Side-chain changes in a minibinder against ketosteroid isomerase

The binder covered a patch of bacterial ketosteroid isomerase made of several strands, their adjoining loops and one side of a helix. This surface included a glycine-rich turn carrying a methionine, exposed valine and leucine side chains, and a run of mostly charged residues near the C-terminus.

Target sequence: MDTKIRLLEALYDRFNARDIDGVLASLTDDVAWANGMEGGHVHGPEAIRAYWTHQWSVIDPRVEPVGFHRRDGETVRVDVRQIVHDLKGTLLADAVVGHVFQFRGGKVARFDIEEA

Starting design, 93 residues: NAALIDTLLAFFLYFNFYGRRSGGGSSSLEEALRIFRQYLERLIEMIQENEDPDEESYETLRMLVNLYLRMQAEVQREQREEEEEEEEERRRQ

Backbone model:
Amino acid sequence: MDTKIRLLEALYDRFNARDIDGVLASLTDDVAWANGMEGGHVHGPEAIRAYWTHQWSVIDPRVEPVGFHRRDGETVRVDVRQIVHDLKGTLLADAVVGHVFQFRGGKVARFDIEEA
Amino acid sequence: NAALIDTLLAFFLYFNFYGRRSGGGSSSLEEALRIFRQYLERLIEMIQENEDPDEESYETLRMLVNLYLRMQAEVQREQREEEEEEEEERRRQ
């Protein structure tokens, strides 16, 4: 089984469980992470923690991987069903997006968002 | 509410008409996306504070959230294209 795909499956499970520390442990110290709310990238695990903490104060997102595609030895594209509710549980969005992960040394070094 | 929605639509139009020109670059689109997100968050919060918001408010909010998602994906794609062009240029020079 592909170790990178297994890591990503666990990463999505941990994100949905709000296990921030579990997700950050799989990232490089210099990770570049797409800022889905503002565009651009945030850098480093603590910036990601701040970004997610703010995001979860406004919306309740869940992410379900529905397809994995290797682009090269260090890059995996994931088709992801992104289901977003407000904090009262009202559905705001249910759409498929593309997540692209670049690995370095067995950890995620870069995350980008693409159209499905 | 109505004023917030009008402001959000104005930034969407800016995104489609002005921010996509090469002279503005991806940083102008990022700024428009950031402002759109801030106003959208305010609208989400306002609707949540209403104990009995009507269905039209939620339908409008869903439409705006979907517009935002399309904008963010486009900004990310443009950023990657700019990075790839800059890298390729450096390699050839």
């Amino acid at each position: 089984m592909d170790t990178k795909i297994r890591l990503l499956e666990a990463l999505y499970d941990r994100f949905n469980a709000r296990d921030i520390d579990g997700v950050l442990a799989s990232l490089t110290d210099d990770v570049a992470w797409a800022n889905g709310m503002e565009g651009g990238h945030v850098h480093g695990p603590e910036a990601i923690r701040a970004y997610w903490t703010h995001q979860w104060s406004v919306i309740d997102p869940r992410v379900e991987p529905v397809g994995f595609h290797r682009r090269d030895g260090e890059t995996v594209r994931v088709d992801v069903r992104q289901i977003v509710h407000d904090l009262k549980g009202t559905l705001l969005a249910d759409a498929v997006v593309g997540h692209v992960f670049q690995f370095r040394g067995g950890k995620v070094a870069r995350f980008d968002i693409e159209e499905a | 509410n109505a004023a917030l929605i009008d402001t959000l639509l104005a930034f969407f139009l800016y995104f489609n008409f002005y921010g996509r020109r090469s002279g503005g670059g991806s940083s102008s689109l990022e700024e428009a996306l950031r402002i759109f997100r801030q106003y959208l968050e305010r609208l989400i919060e306002m609707i949540q504070e209403n104990e009995d918001p009507d269905e039209e408010s939620y339908e409008t909010l869903r439409m705006l959230v979907n517009l935002y998602l399309r904008m963010q994906a486009e900004v990310q794609r443009e950023q990657r294209e700019e990075e790839e062009e800059e890298e390729e240029e450096r390699r050839r020079q």

The binder's second helix ran from target Met37 and Glu38, past His54 and Val58, to the target loop around Leu87. Its third helix crossed target Leu92 and Gly36 and reached the stretch from Arg110 to Glu115. All structures and outcomes came from a structure prediction model and its scoring of the interface, and none was confirmed by experiment. Each trial was built on and compared with the baseline, the best design up to that point.

Trial 1, I44L+L61I+R70I, was far inferior to the starting design by the score. Binder Ile44 had rested against target Val58 and Leu92, and binder Leu61 against the same leucine, while binder Arg70 had no consistent partner. The variant could not be placed reliably on the target. The swaps at 44 and 61 altered only branching, so shape may have mattered, but neither was separated from R70I.

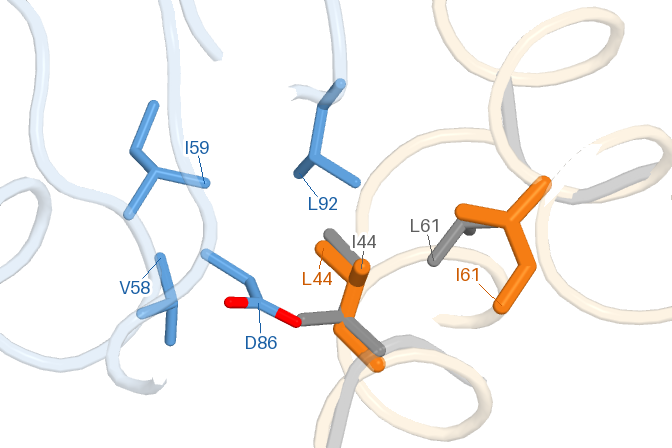
I44L and L61I near target Val58 and Leu92, with old side chains in gray, new ones in orange and target residues in blue. Dashes in these pictures mark polar contacts in a single prediction; only those that persist from model to model count as bonds in the text.

In trial 2, Y58F was predicted to weaken binding greatly. Binder Tyr58, on the third helix, had lain against target Thr90, and removing its hydroxyl left the binder's position uncertain. No hydrogen bond to the target had been seen for that group, so the contacts did not explain the loss.

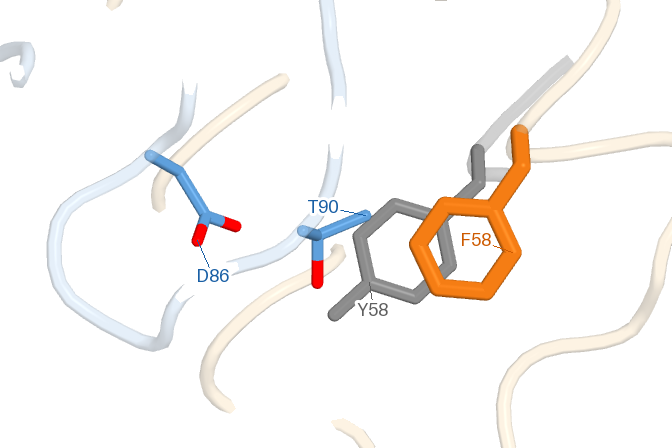
Y58F beside target Asp86 and Thr90.

Trial 3 combined E30D+I44K+Q72K+A73L and scored as far inferior. Binder Glu30 had grazed target Glu38 and Gly40, while binder Gln72 and Ala73 had met target Gly36 and Glu115, respectively. No dependable complex emerged afterward. A charged lysine in place of binder Ile44, between the nonpolar target Val58 and Leu92, was a plausible cause, though only one of four.

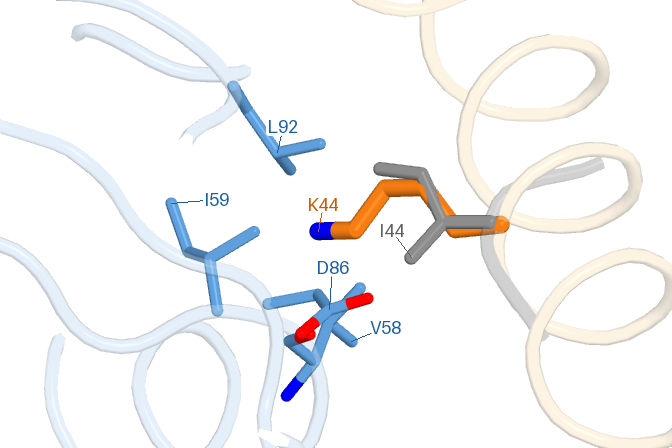
I44K near target Val58, Asp86 and Leu92, with the variant overlaid on the earlier design's pose.

The single change Q76K, in trial 4, sharply weakened predicted binding. Binder Gln76 had reached from the third helix to hydrogen bond with the backbone of target Gly40 and touch target Ile113. With lysine, the model found no trustworthy placement. Lysine is longer, positively charged and unable to accept a hydrogen bond, any of which might have suited this site poorly.

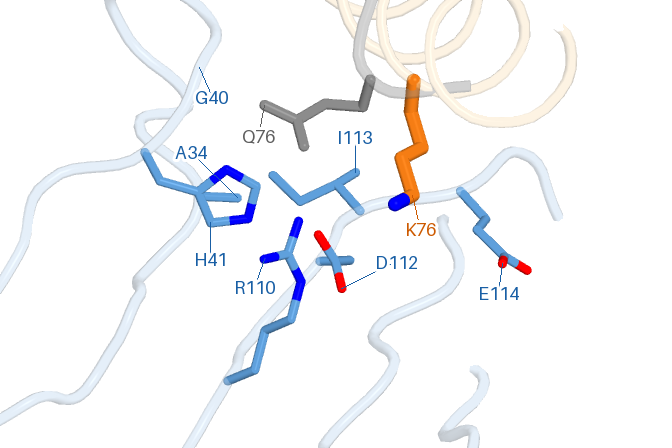
Q76K among target Gly40, Arg110, Asp112 and Ile113.

Trial 5 introduced I44F, which was much inferior by the score. The fit of binder Ile44 against target Val58 and Leu92 gave way to an uncertain arrangement of the two chains. A phenyl ring may have been too bulky there. A preference for isoleucine's compact, beta-branched shape would also agree with the leucine and lysine variants, although only this trial isolated the position.

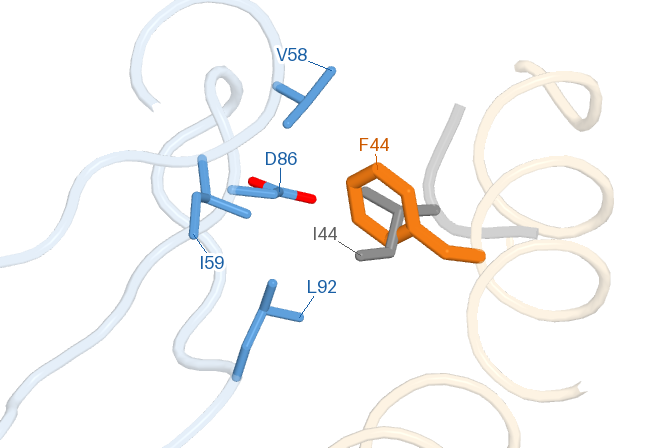
I44F next to target Val58, Ile59 and Leu92.

R62K+Q72N, trial 6, was predicted to weaken binding, though less severely than the preceding changes. Binder Arg62 had hydrogen bonded to the backbone of target Leu91 and lain along Leu92, and binder Gln72 had contacted target Gly36. Both replacements kept similar chemistry with less reach. They may have fallen short of their partners, but the modelled complex was too uncertain to show it.

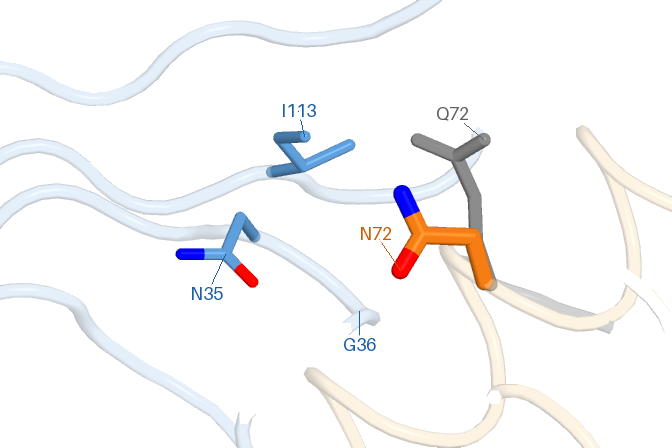
Q72N near target Asn35, Gly36 and Ile113.

In trial 7, Q48N+Y58W+Y68F+R70M proved far inferior by the score. Binder Gln48 had hydrogen bonded to the backbone of target Val58 and nestled against target Asp86 and Leu87, while binder Tyr68 had bonded to the backbone of target Gly36. The changes shortened the first residue, removed the hydroxyl of the second and enlarged the ring facing target Thr90. With no credible docking for the variant, their effects could not be separated.

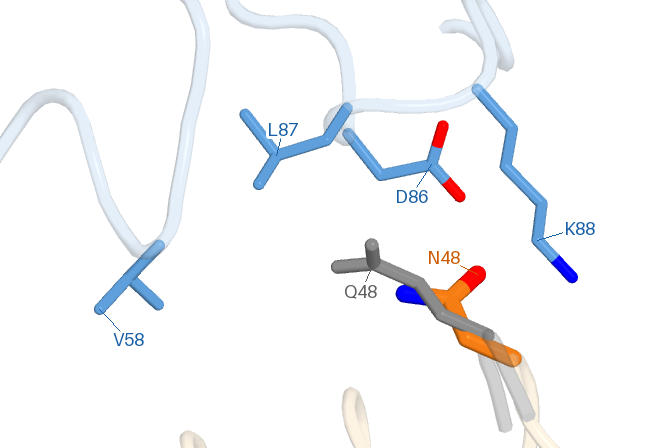
Q48N beside target Val58, Asp86, Leu87 and Lys88.

Trial 8, L33F+R80Q+E83D, left predicted binding about the same. Binder Leu33 had only skimmed the glycine-rich turn, whereas phenylalanine lay against target Gly36, Met37 and Glu38. Meanwhile, binder Gln80 lost arginine's hydrogen bond to the backbone of target Ile113, and the shorter binder Asp83 lost the salt bridge to target Arg110. The gain and losses may have cancelled. The starting design remained the baseline.

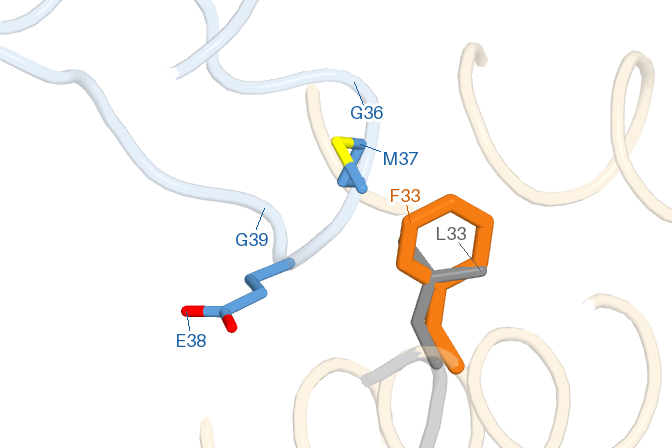
L33F at target Gly36, Met37, Glu38 and Gly39.

Trial 9, R37M+A73V, was superior by the score and became the baseline. At binder position 37, methionine kept arginine's contact with the target's own Met37, offering a flexible, uncharged partner to a nonpolar side chain. Binder Val73 reached target Glu114 as well as Glu115, which alanine had already touched. Either change could have supplied the gain, which came despite binder Gln48 losing its hydrogen bond to target Val58.

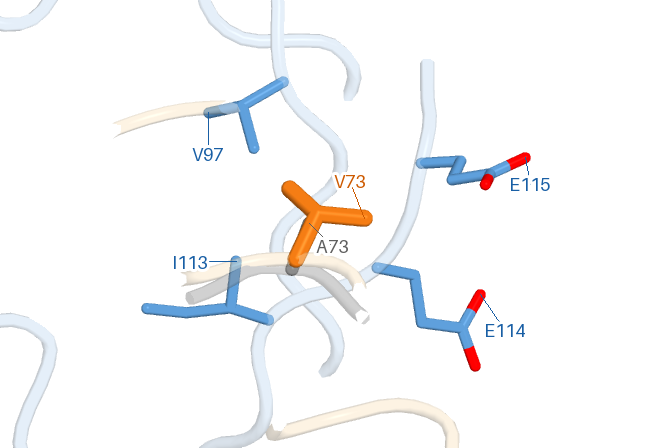
A73V near target Val97, Glu114 and Glu115.

With R80Y in trial 10, binding was predicted to weaken. Binder Arg80 had lain against target Glu114 and formed a salt bridge with it, whereas tyrosine made no lasting contact. A rigid, neutral ring was probably a poor substitute for a long cation beside this acidic residue. Glutamine had been tolerated here, but alongside other changes that might have compensated.

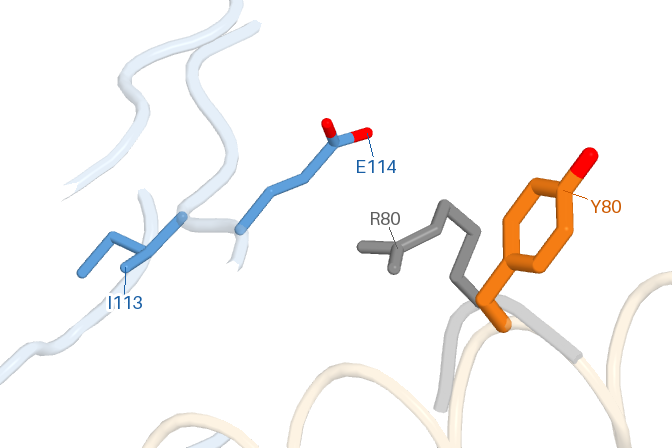
R80Y beside target Ile113 and Glu114.

Trial 11, R34K+Q38R+E41V, scored about level with the baseline and was not kept. Binder Lys34 preserved the contact with target Glu38, and binder position 38 had no regular partner before or after. Binder Val41 still met target Val58 but gave up glutamate's hydrogen bond to His54 and its contact with target Met37. That hydrogen bond therefore appeared dispensable in this setting.

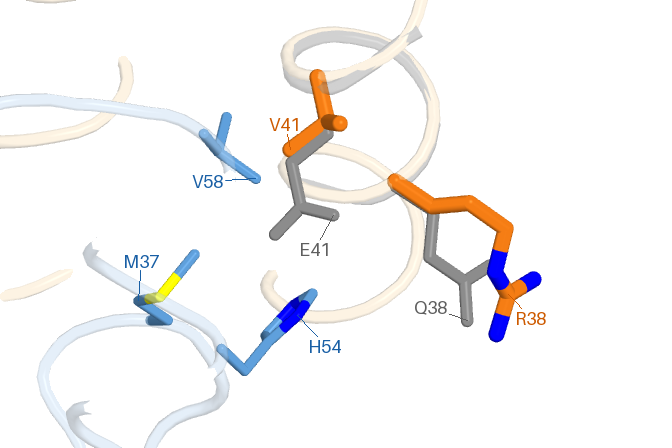
E41V and Q38R with target Met37, His54 and Val58.

For trial 12, E41D+Y68F+V73E+Q76E, the prediction was much weaker binding. The binder no longer settled into a clear position. Phenylalanine lacked the hydroxyl through which binder Tyr68 had bonded to the backbone of target Gly36 and Met37, and aspartate shortened the reach toward target His54. The two new glutamates also put negative charge near target Asp112, Glu114 and Glu115, making repulsion a reasonable but untested explanation.

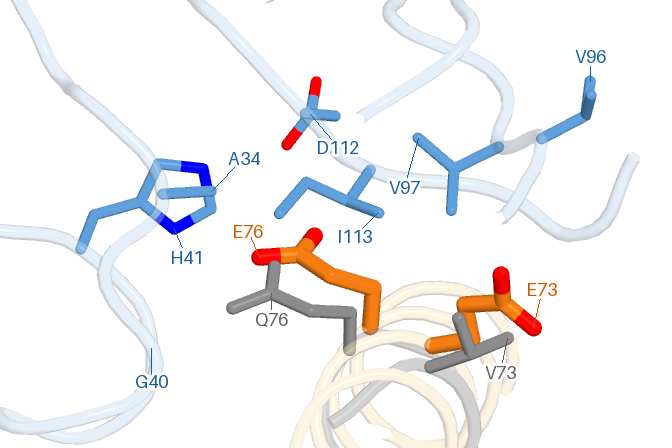
Q76E and V73E near target Gly40, Val97, Asp112 and Ile113.

E30A+R34K+Y68L, in trial 13, was predicted to strengthen binding, and all three changes entered the baseline. Binder Ala30 only brushed target Glu38, with which binder Lys34 stayed in contact. Binder Leu68 gave up tyrosine's contacts with target Gly36 and Met37, while binder Leu33 gained one with that methionine. Removing an acid near target Glu38 may have helped, as may repacking around the turn. The tyrosine's hydrogen bonds were evidently not essential.

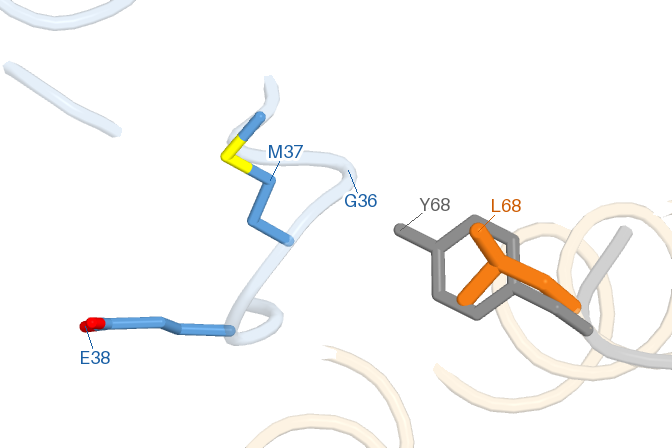
Y68L beside target Gly36, Met37 and Glu38.

Trial 14 brought Q48H+R80V+E83N, a combination far inferior by the score. Binder Gln48 had engaged the target loop from Asp86 to Lys88, and binder Arg80 and Glu83 had formed salt bridges with target Glu114 and Arg110. The variant had no convincing binding mode, perhaps because both ends of the interface were disturbed together. Since positions 80 and 83 had tolerated other changes in trial 8, Q48H was a suspect, without proof.

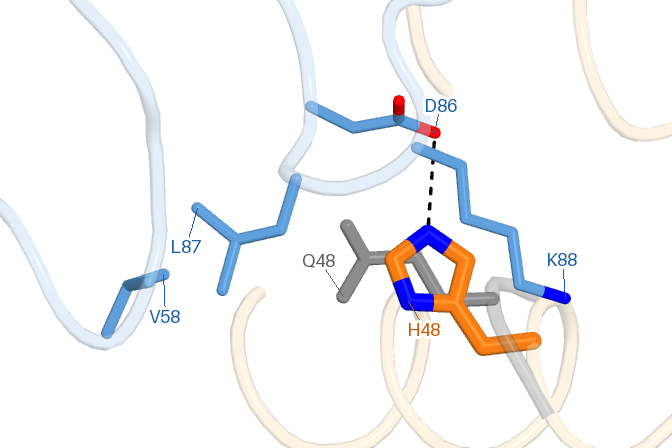
Q48H near target Val58, Asp86, Leu87 and Lys88.

In trial 15, A30P+E41R+L61V greatly weakened predicted binding. Binder Glu41 had contacted target His54 and Val58, binder Leu61 had met target Leu92, and binder Ala30 had sat at the rim by target Glu38. The new contacts could not be read with confidence. Proline may have distorted the second helix, or the long, positive arginine may have fitted badly where glutamate and valine had both served.

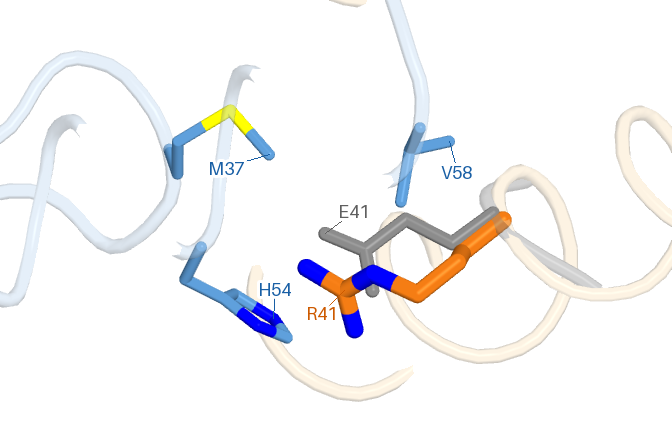
E41R with target Met37, His54 and Val58.

Trial 16 made the single change Q76N, which was superior by the score and was carried forward. Binder Gln76 had hydrogen bonded to the backbone of target Gly40. Asparagine instead sat against target Asp112 and Ile113, bonding to the side chain of the first and the backbone of the second. Binder Arg80 also gained contact with Asp112, while binder Leu33 lost touch with target Glu38. Taken with the lysine result, this suggested that a short, neutral amide matched the strand's geometry.

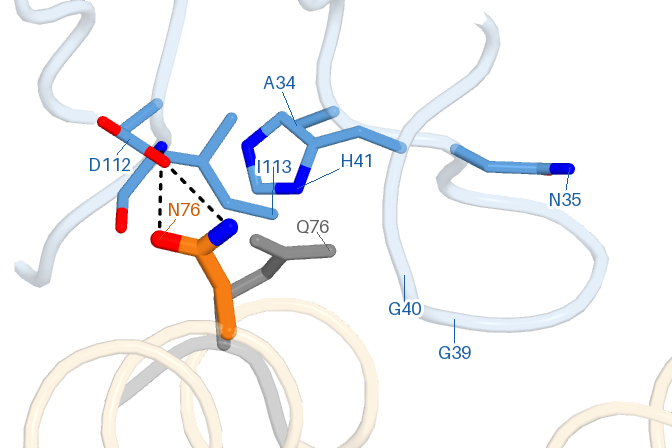
Q76N among target Gly40, His41, Asp112 and Ile113.

Trial 17, A32I+E41V+Y58L+E78L, was predicted to strengthen binding and gave a new baseline. Binder Val41 dropped the hydrogen bond to target His54 and lay against target Met37 and Val58, a nonpolar match. Binder Leu58 made only glancing contact with target Asp86 and Thr90, so tyrosine was not required there, and the Y58F result stayed unexplained. Binder positions 32 and 78 had no consistent target partners.

Nearby contacts shifted as well. Binder Lys34 moved from target Glu38 to Gly39 and binder Met37 gained both, while binder Leu33 and Gln48 lost target Met37 and Asp86, respectively. E41V had also been part of a neutral trial, so it could not be credited alone.

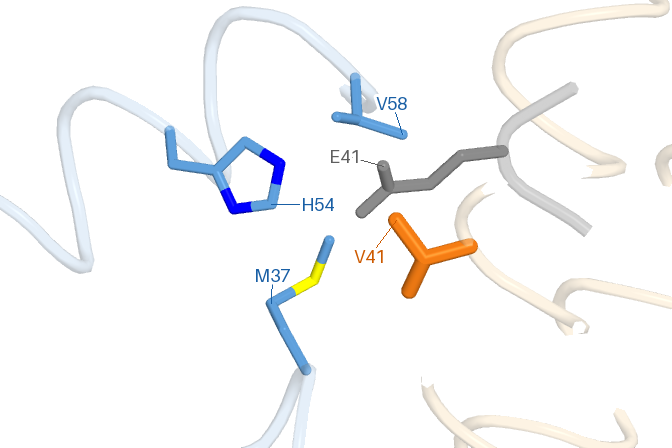
E41V near target Met37, His54 and Val58.

E45D, in trial 18, made little difference to the score and was not adopted. Binder Glu45, on the second helix, had been hydrogen bonding to target His54 and leaning on Val58. The shorter aspartate only grazed target Ser57 and Val58. Once again, a bond to this histidine seemed to contribute little.

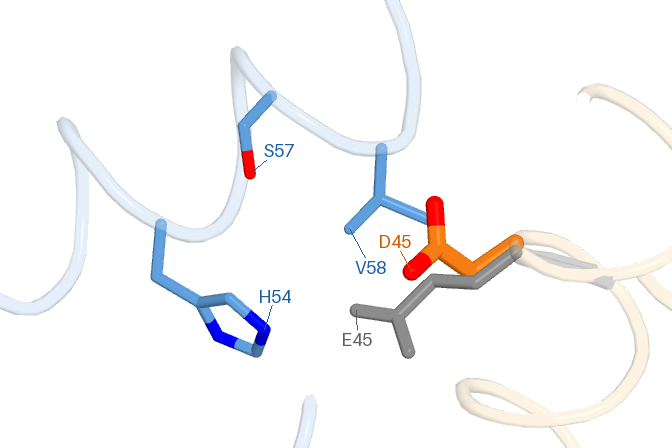
E45D beside target His54, Ser57 and Val58.

In trial 19, I32T+S57E+L61A+N66Q left predicted binding essentially unchanged, and the baseline stood. Binder Ala61 lost most of leucine's contact with target Leu92. Binder Gln66 kept asparagine's hydrogen bond to the Leu92 backbone and added contact with target Ala93, and binder Gln48 regained target Asp86. These additions may have offset the loss. Binder positions 32 and 57 engaged nothing steadily on the target.

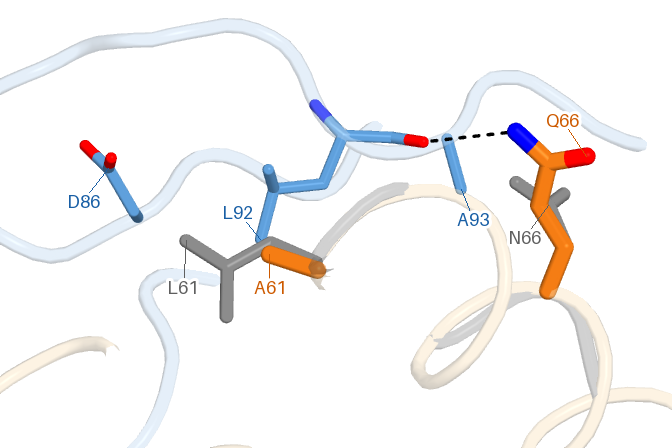
N66Q and L61A near target Asp86, Leu92 and Ala93.

The best design overall came from trial 17 and was far superior to the start by the score, with a confidently predicted interface. It carried E30A+A32I+R34K+R37M+E41V+Y58L+Y68L+A73V+Q76N+E78L.

Final sequence: NAALIDTLLAFFLYFNFYGRRSGGGSSSLAEILKIFMQYLVRLIEMIQENEDPDEESLETLRMLVNLLLRMQVEVNRLQREEEEEEEEERRRQ

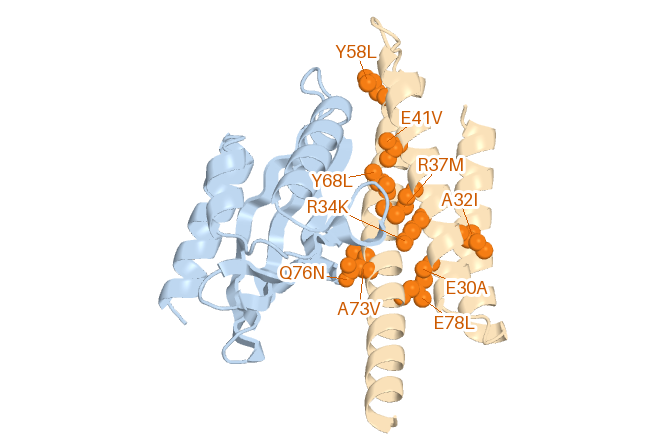
The whole final complex, with the target in pale blue, the binder in pale orange and side chains that differ from the start as orange spheres.

The predictions favored a binder with moderately sized nonpolar side chains over target Met37, Val58 and Leu92. On the binder, these were Met37, Val41 and Ile44 in the second helix and Leu61 and Val65 in the third. Around them, polar side chains bonded to the target's backbone: binder Gln48 to Val58 and Leu87, Arg62 to Leu91, Asn66 to Leu92, and Gln72 to Gly36. Along the target's C-terminal stretch, the best-supported preference was asparagine at binder position 76, the only gain traced to a single change. It was flanked by binder Val73 against target Glu114 and Glu115, and by binder Arg80 and Glu83 in salt bridges with target Asp112 and Arg110.

The predictions disfavored phenylalanine at binder position 44 or 58, lysine at 76 and tyrosine at 80, each tested alone. With less certainty, they argued against other replacements of binder Ile44, Gln48 or Gln72, acids at 73 and 76, and proline or an added arginine at 30 and 41, respectively. Hydrogen bonds to target His54 and those from binder Tyr68 appeared expendable. Overall, the predictions favored close-fitting nonpolar contacts, bordered by polar side chains of a length that matched the target's exposed backbone.